# A nanobody against a bacterial transglycosylase

The target is a bacterial transglycosylase, or possibly one domain of it, and the binder is a 118-residue nanobody. Every structure here, and every gain, loss or tie, is a computed estimate rather than a measurement.

Target sequence: MKVTCDGCNKAFDPTNKMLIEHRMQGDLIEVYFNCPICKKKHHVCWHNSETKNLQKLIHKAENAKDGEKVAEYRDKLKTAMDKLNNRT

Starting design: EVQLQASGGGLVQPGGSLRLSCAASGIILNLSDMSWYRQAPGKQREVVATIRSDGSTYYQDSVEGRFTISRDMAKNTVYLQMNSLKPEDTAVYFCNAFDQAKRFEDYWGQGTQVTVSS

In silico complex, binder last:
Amino acid sequence: MKVTCDGCNKAFDPTNKMLIEHRMQGDLIEVYFNCPICKKKHHVCWHNSETKNLQKLIHKAENAKDGEKVAEYRDKLKTAMDKLNNRT
Amino acid sequence: EVQLQASGGGLVQPGGSLRLSCAASGIILNLSDMSWYRQAPGKQREVVATIRSDGSTYYQDSVEGRFTISRDMAKNTVYLQMNSLKPEDTAVYFCNAFDQAKRFEDYWGQGTQVTVSS
């Protein structure tokens, strides 16, 4: 699925490897990508140590095949991400 | 709008094979974890297989070695190849997407029935 950059108006195929994490002050991490064509920065979301830890807990629960923990941690991650990113 | 459309279910004899397809729209597979879940009558919905946004996979013990999850990025579609089917694999199978980039939300498709019976 292609995405169009609003900076250069050209389409590209997004990949997970394009996501960049940058640690900011105050326990904040910015996730962004740069357009592969025009290099315009595109903000994706904020993370913090809590949300990053929840991602790790999901992976651990998946590897342990604990479906109840996966569901629990996905719900907690969504709630924490909504709060951190002002999605009410 | 996210839409997940599952297909490929049916009736098959023990030892047979089926391939389920989940055509996705409104999501990017490289930025989502994609899963197949199943629910048998009277049981809780359970995860069968997951392919993560980075391409790594995991499987429920009872299907490992028999089922293979895969994806086709050009078609934005996820597959479940089910080999050596057993009566205990009988269930409604559901496609799930979990956005790992921005929203961190679950999305669910309609179920497709798989019946393994002689």

Residues are numbered sequentially along each chain, without an antibody numbering scheme.

The starting design engages the target with all three CDR loops. CDR1 lies against the target's Met1 and Pro14 to Asn16. CDR2 meets helical Glu62 and Asn63, while the binder's framework residues Asp61 and Glu64 form salt bridges with target Lys65. CDR3 spans the strand residues Val44 and His47 and the helix bearing Arg74, Leu77, Lys78 and Met81.

## Step 1: F98L

The binder's Phe98, in CDR3, rests against target Arg74 and Leu77. Swapping it for leucine is predicted to weaken binding greatly, and the variant has no reliable pose. A flat ring can cover both an arginine and a leucine side chain, which a smaller, branched group probably cannot.

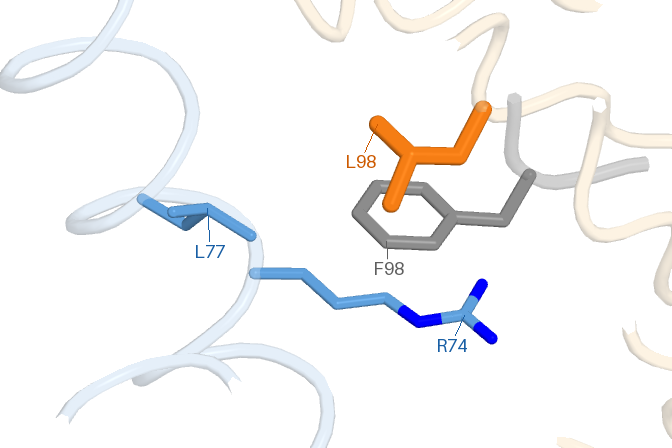
F98L beside target Arg74 and Leu77, with the old side chain in gray, the new one in orange and target residues in blue. In every panel, a dashed line is a polar contact in that particular model; the text counts only contacts that most of the models share.

## Step 2: S53G

Ser53, in the binder's CDR2, only grazes target Asn16. With glycine here, predicted affinity falls. The position no longer keeps any consistent contact, and glycine's flexibility may also loosen the loop.

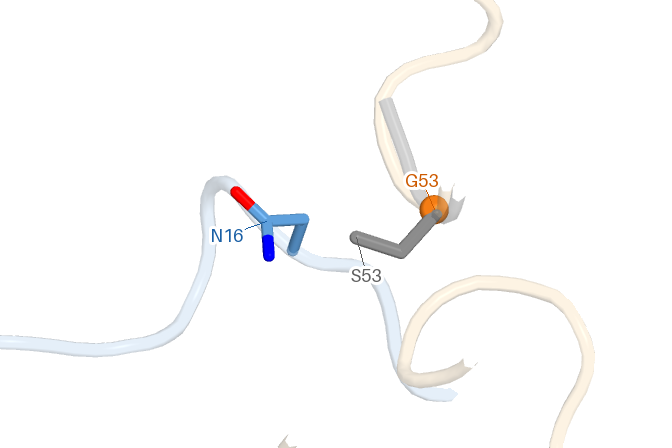
S53G near target Asn16.

## Step 3: K102E

In CDR3, Lys102 leans on target Val44 and hydrogen-bonds through its backbone to Arg87. Reversing its charge leaves the ranking about the same, so lysine stays. Glutamate loses the Val44 contact but keeps the backbone bond, suggesting that charge matters little here.

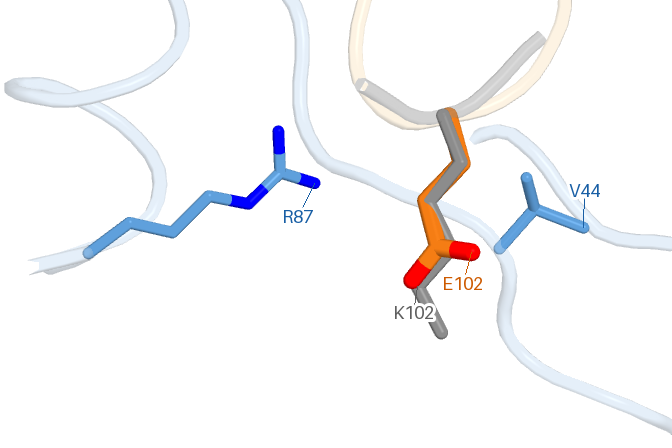
K102E with target Val44 and Arg87.

## Step 4: R52F+F104L

Arg52 in CDR2 lies against target Glu62, forms a salt bridge with it and hydrogen-bonds to Asn63. Phe104 in CDR3 nestles against target His47, Leu77 and Met81. The double swap ranks far worse, and no dependable complex emerges. Losing the charge pair, shrinking the hydrophobic contact, or both could be responsible.

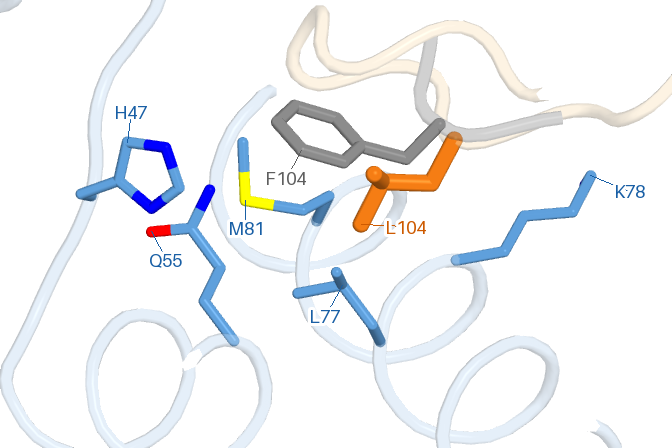
F104L, laid onto the earlier design's pose, among target His47, Gln55, Leu77, Lys78 and Met81.

## Step 5: D33L

The binder's Asp33, in CDR1, sits close to target Glu62, a like charge. Replacing it with leucine makes predicted affinity fall sharply and leaves the pose uncertain. The contacts do not explain this, since the swap removes an apparent repulsion. Aspartate may help organize the binder's own loops.

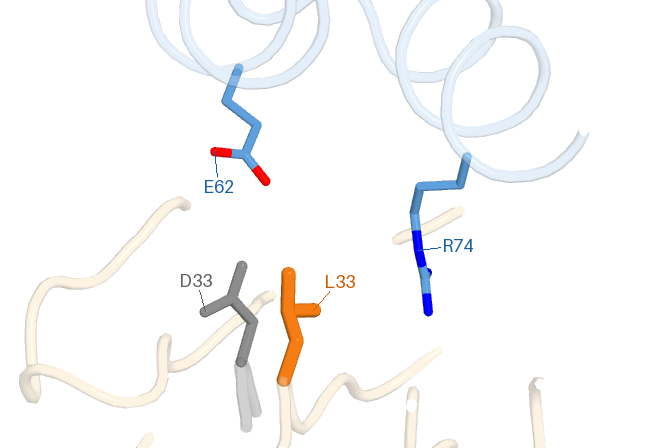
D33L with target Glu62 and Arg74.

## Step 6: L31F

Leu31 in CDR1 touches target Asn16. Phenylalanine in its place ranks worse. The ring contacts Pro14 and Leu19 instead, and the binder's Gln100 gains a hydrogen bond to target Gln55. In this setting, the new contacts may not repay the loss of Asn16.

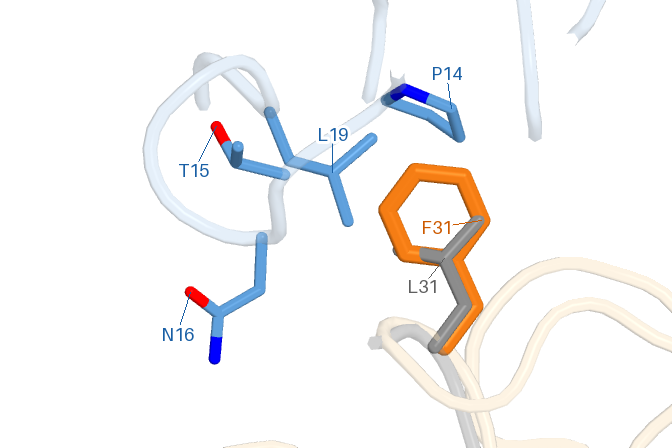
L31F beside target Pro14, Thr15, Asn16 and Leu19.

## Step 7: S53T

The binder's Ser53, at the fringe of target Asn16, now becomes threonine. Predicted affinity holds level, and serine is retained. Threonine makes fuller contact with Asn16, but the binder's Asn30 comes away from Thr15, so gain and loss may cancel.

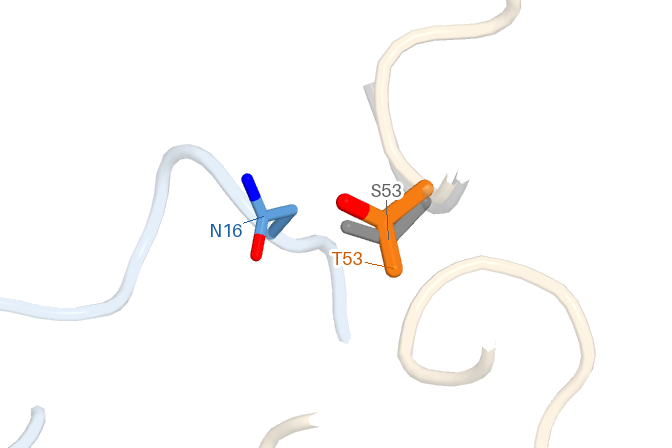
S53T next to target Asn16.

## Step 8: K102F

The binder's Lys102, which meets target Val44 and Arg87, is swapped for phenylalanine. The variant ranks much as before and is not adopted. It keeps the Val44 contact and loses the backbone bond to Arg87. Together with K102E, this points to a tolerant position.

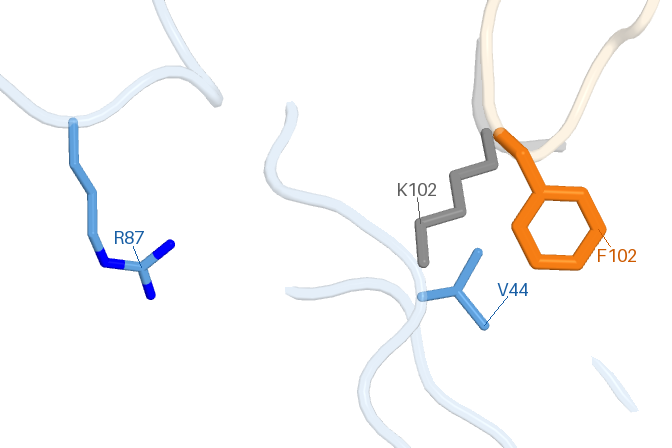
K102F with target Val44 and Arg87.

## Step 9: R52Y

Here the binder's Arg52, partner of target Glu62 and Asn63, changes on its own to tyrosine. This is predicted to weaken binding severely, with no trustworthy pose remaining. Tyrosine can donate a hydrogen bond but cannot form the salt bridge. Both aromatic replacements fit a need for a long, positive side chain, although F104L may also have contributed in step 4.

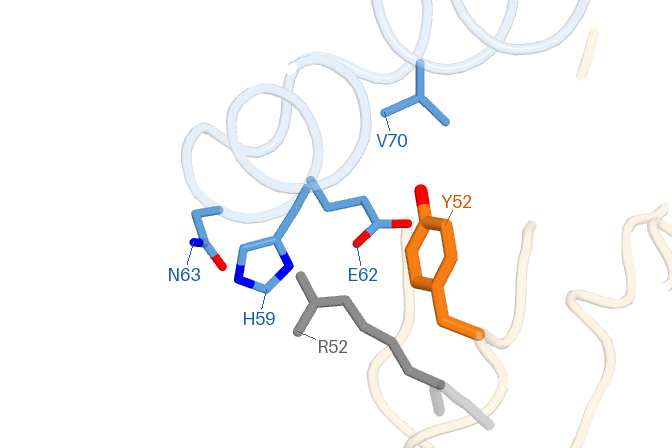
R52Y near target His59, Glu62, Asn63 and Val70.

## Step 10: N30S

Asn30 in CDR1 hydrogen-bonds to the backbone of target Pro14 and touches Thr15. Serine is predicted to strengthen binding, and this variant becomes the best design so far. It keeps the hydrogen bond while giving up Thr15. A shorter donor may fit this loop more easily, though the contacts show no obvious gain.

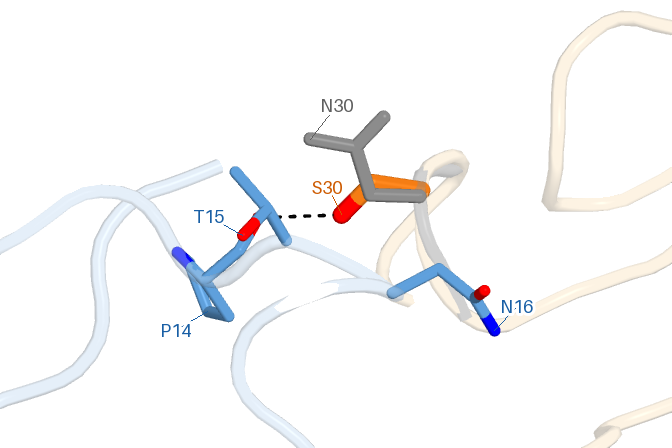
N30S beside target Pro14, Thr15 and Asn16.

## Step 11: F98W+A101F

Both swaps fall in CDR3, where Phe98 covers target Arg74 and Leu77 and Ala101 just brushes Val44 and Cys45. The pair ranks about level with the best design so far and is set aside. Trp98 keeps the old contacts and reaches the target's Ile58, Phe101 meets Leu19 and Val44, and the binder's Lys102 picks up contact with Val44. Position 98 seems to accept a larger ring, but the separate effects are unresolved.

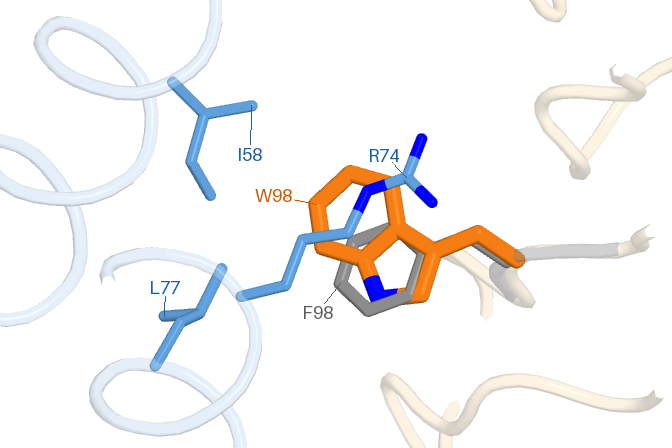
F98W against target Ile58, Arg74 and Leu77.

## Step 12: Y58I+E105R

The binder's Tyr58, in CDR2, lies on target Glu62, and Glu105, in CDR3, forms a salt bridge with Lys78. With both swapped, predicted affinity rises, and both are carried forward.

The binder's new Ile58 still contacts Glu62. Arg105 rests along Lys78 and forms a salt bridge with Asp82, despite the nearby positive charges of Lys78 and Arg87. Elsewhere, the binder's Leu31 regains contact with Asn16, and Arg52 bonds to the backbone of target His59. The new salt bridge may help, but neither swap can be credited alone.

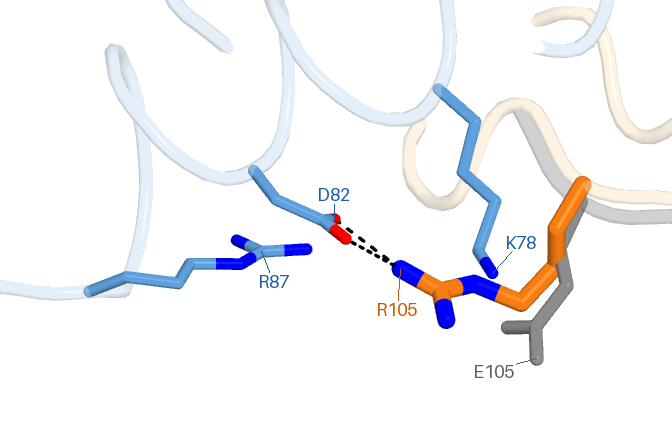
E105R among target Lys78, Asp82 and Arg87.

## Step 13: R103Y

Arg103 in CDR3 makes only glancing contact with target Asp82 and Arg87. Tyrosine here ranks worse. Its ring lies against Arg87, and the binder's Phe98 reaches target Ile58, so the drop is not evident from the contacts. A loose attraction to Asp82 may have been lost.

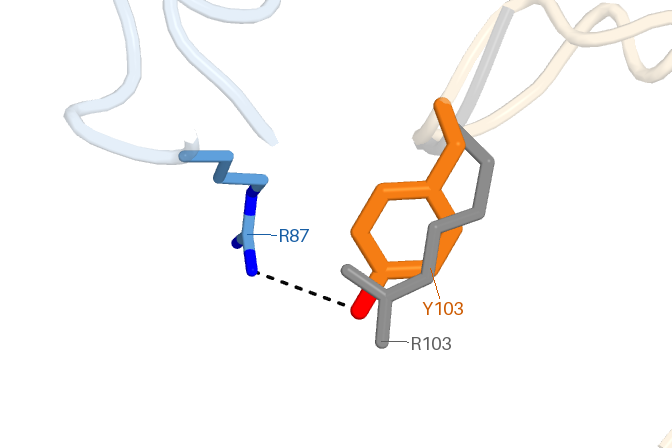
R103Y beside target Arg87.

## Step 14: S30N

The binder's Ser30, bonded to the backbone of target Pro14, reverts to asparagine. Predicted affinity is essentially unchanged, and serine stays. Asparagine keeps the bond and recovers Thr15. Serine's advantage in step 10 may therefore be modest or depend on the rest of the design.

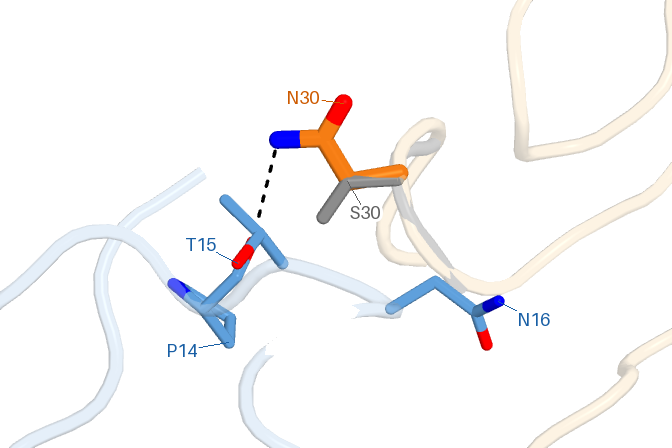
S30N with target Pro14, Thr15 and Asn16.

## Step 15: L31F

The binder's Leu31, which now touches target Asn16 and Leu19, again becomes phenylalanine. This time the ranking barely moves, and leucine is kept. The ring holds both contacts and adds the target's Pro14 and Phe33. The binder's Ser30 also touches Thr15 and forms a backbone hydrogen bond with Asn16, while its Asn76 reaches Met1. Retaining Asn16 may explain the difference from step 6, yet the wider contact brings no predicted benefit.

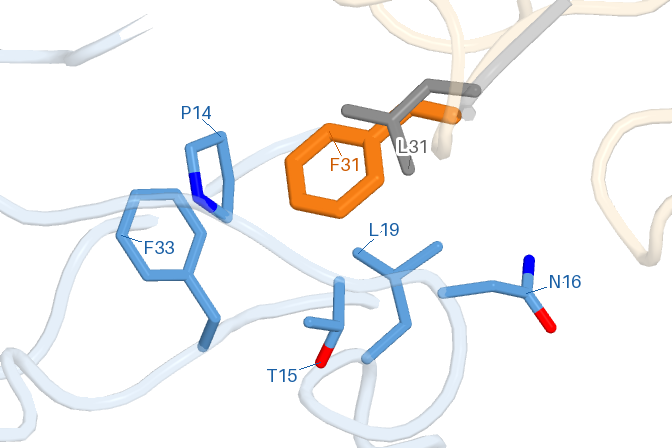
L31F among target Pro14, Thr15, Asn16, Leu19 and Phe33.

## Step 16: F104Y

The binder's Phe104, seated against target His47, Leu77 and Met81, gains a hydroxyl. The result is a near tie in rank, so phenylalanine remains. Tyrosine preserves the packing and hydrogen-bonds to His47, a bond that may only repay the cost of drawing the hydroxyl out of water.

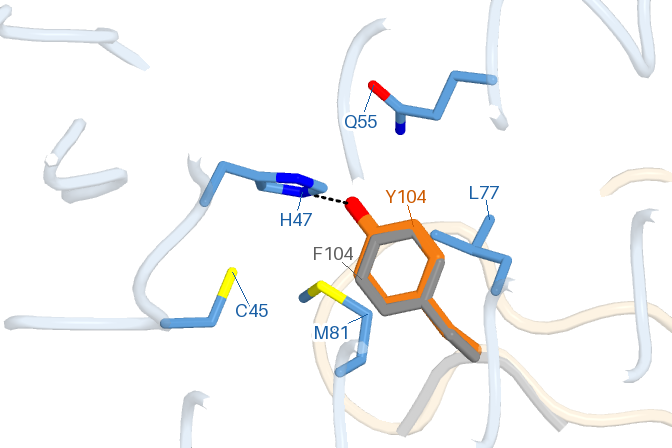
F104Y with target Cys45, His47, Gln55, Leu77 and Met81.

## Step 17: A101F

The binder's Ala101, scarcely reaching target Val44 and Cys45, is swapped for phenylalanine on its own. The change is predicted to strengthen binding and is kept. The ring settles against Leu19 and Val44, and the binder's Lys102 again gains contact with Val44. Phenylalanine probably covers hydrophobic surface that alanine left open. The tie in step 11 could reflect either the accompanying F98W or the different background.

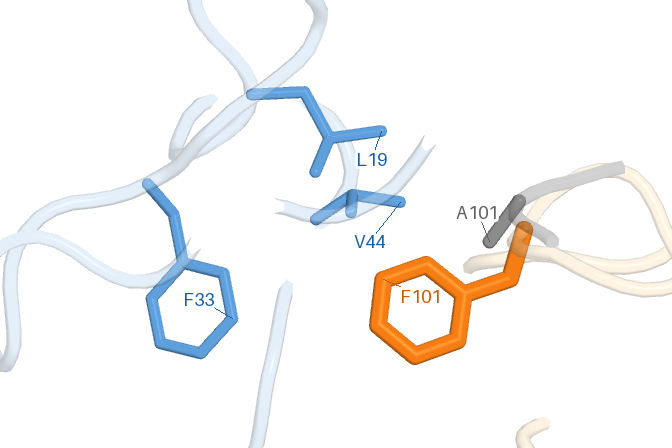
A101F beside target Leu19, Phe33 and Val44.

## The resulting design

The best design overall carries N30S+Y58I+A101F+E105R. It ranks far better than the starting design, and its interface is predicted with confidence.

Final sequence: EVQLQASGGGLVQPGGSLRLSCAASGIILSLSDMSWYRQAPGKQREVVATIRSDGSTIYQDSVEGRFTISRDMAKNTVYLQMNSLKPEDTAVYFCNAFDQFKRFRDYWGQGTQVTVSS

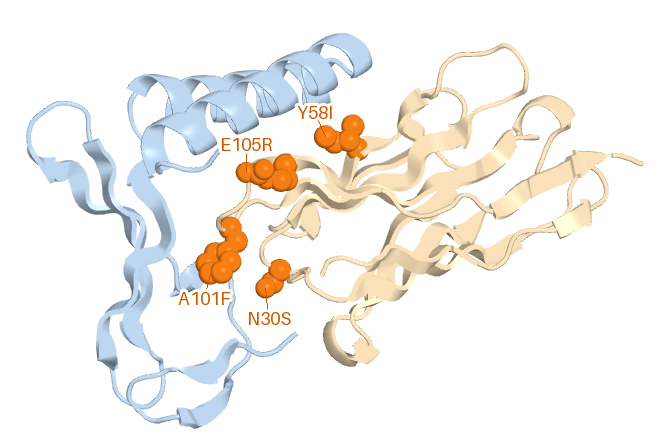
The final complex, with the target in pale blue, the binder in pale orange and the side chains that differ from the start as orange spheres.

## What this target wants from a binder

The predictions favor aromatic side chains in CDR3: at position 98 against target Arg74 and Leu77, and at 101 against Leu19 and Val44. At 104, phenylalanine and tyrosine serve about equally against His47, Leu77 and Met81.

Around these, they favor Arg52 paired with target Glu62, and a small hydrogen-bond donor at 30 facing the Pro14 backbone. Arg105, reaching target Asp82, is favored in combination with the binder's Ile58. The final model also keeps the framework salt bridges to Lys65 and the links from the binder's Asn96 and Asp106 to Arg74, though these were never varied.

The predictions argue against an aromatic residue at 52, leucine at 33 or 98, glycine at 53 and tyrosine at 103. Extra bulk at 31 is neutral at best, while 102 tolerates very different side chains. More contacts do not reliably raise predicted affinity here, and a nearby like charge is not reason enough to remove a residue.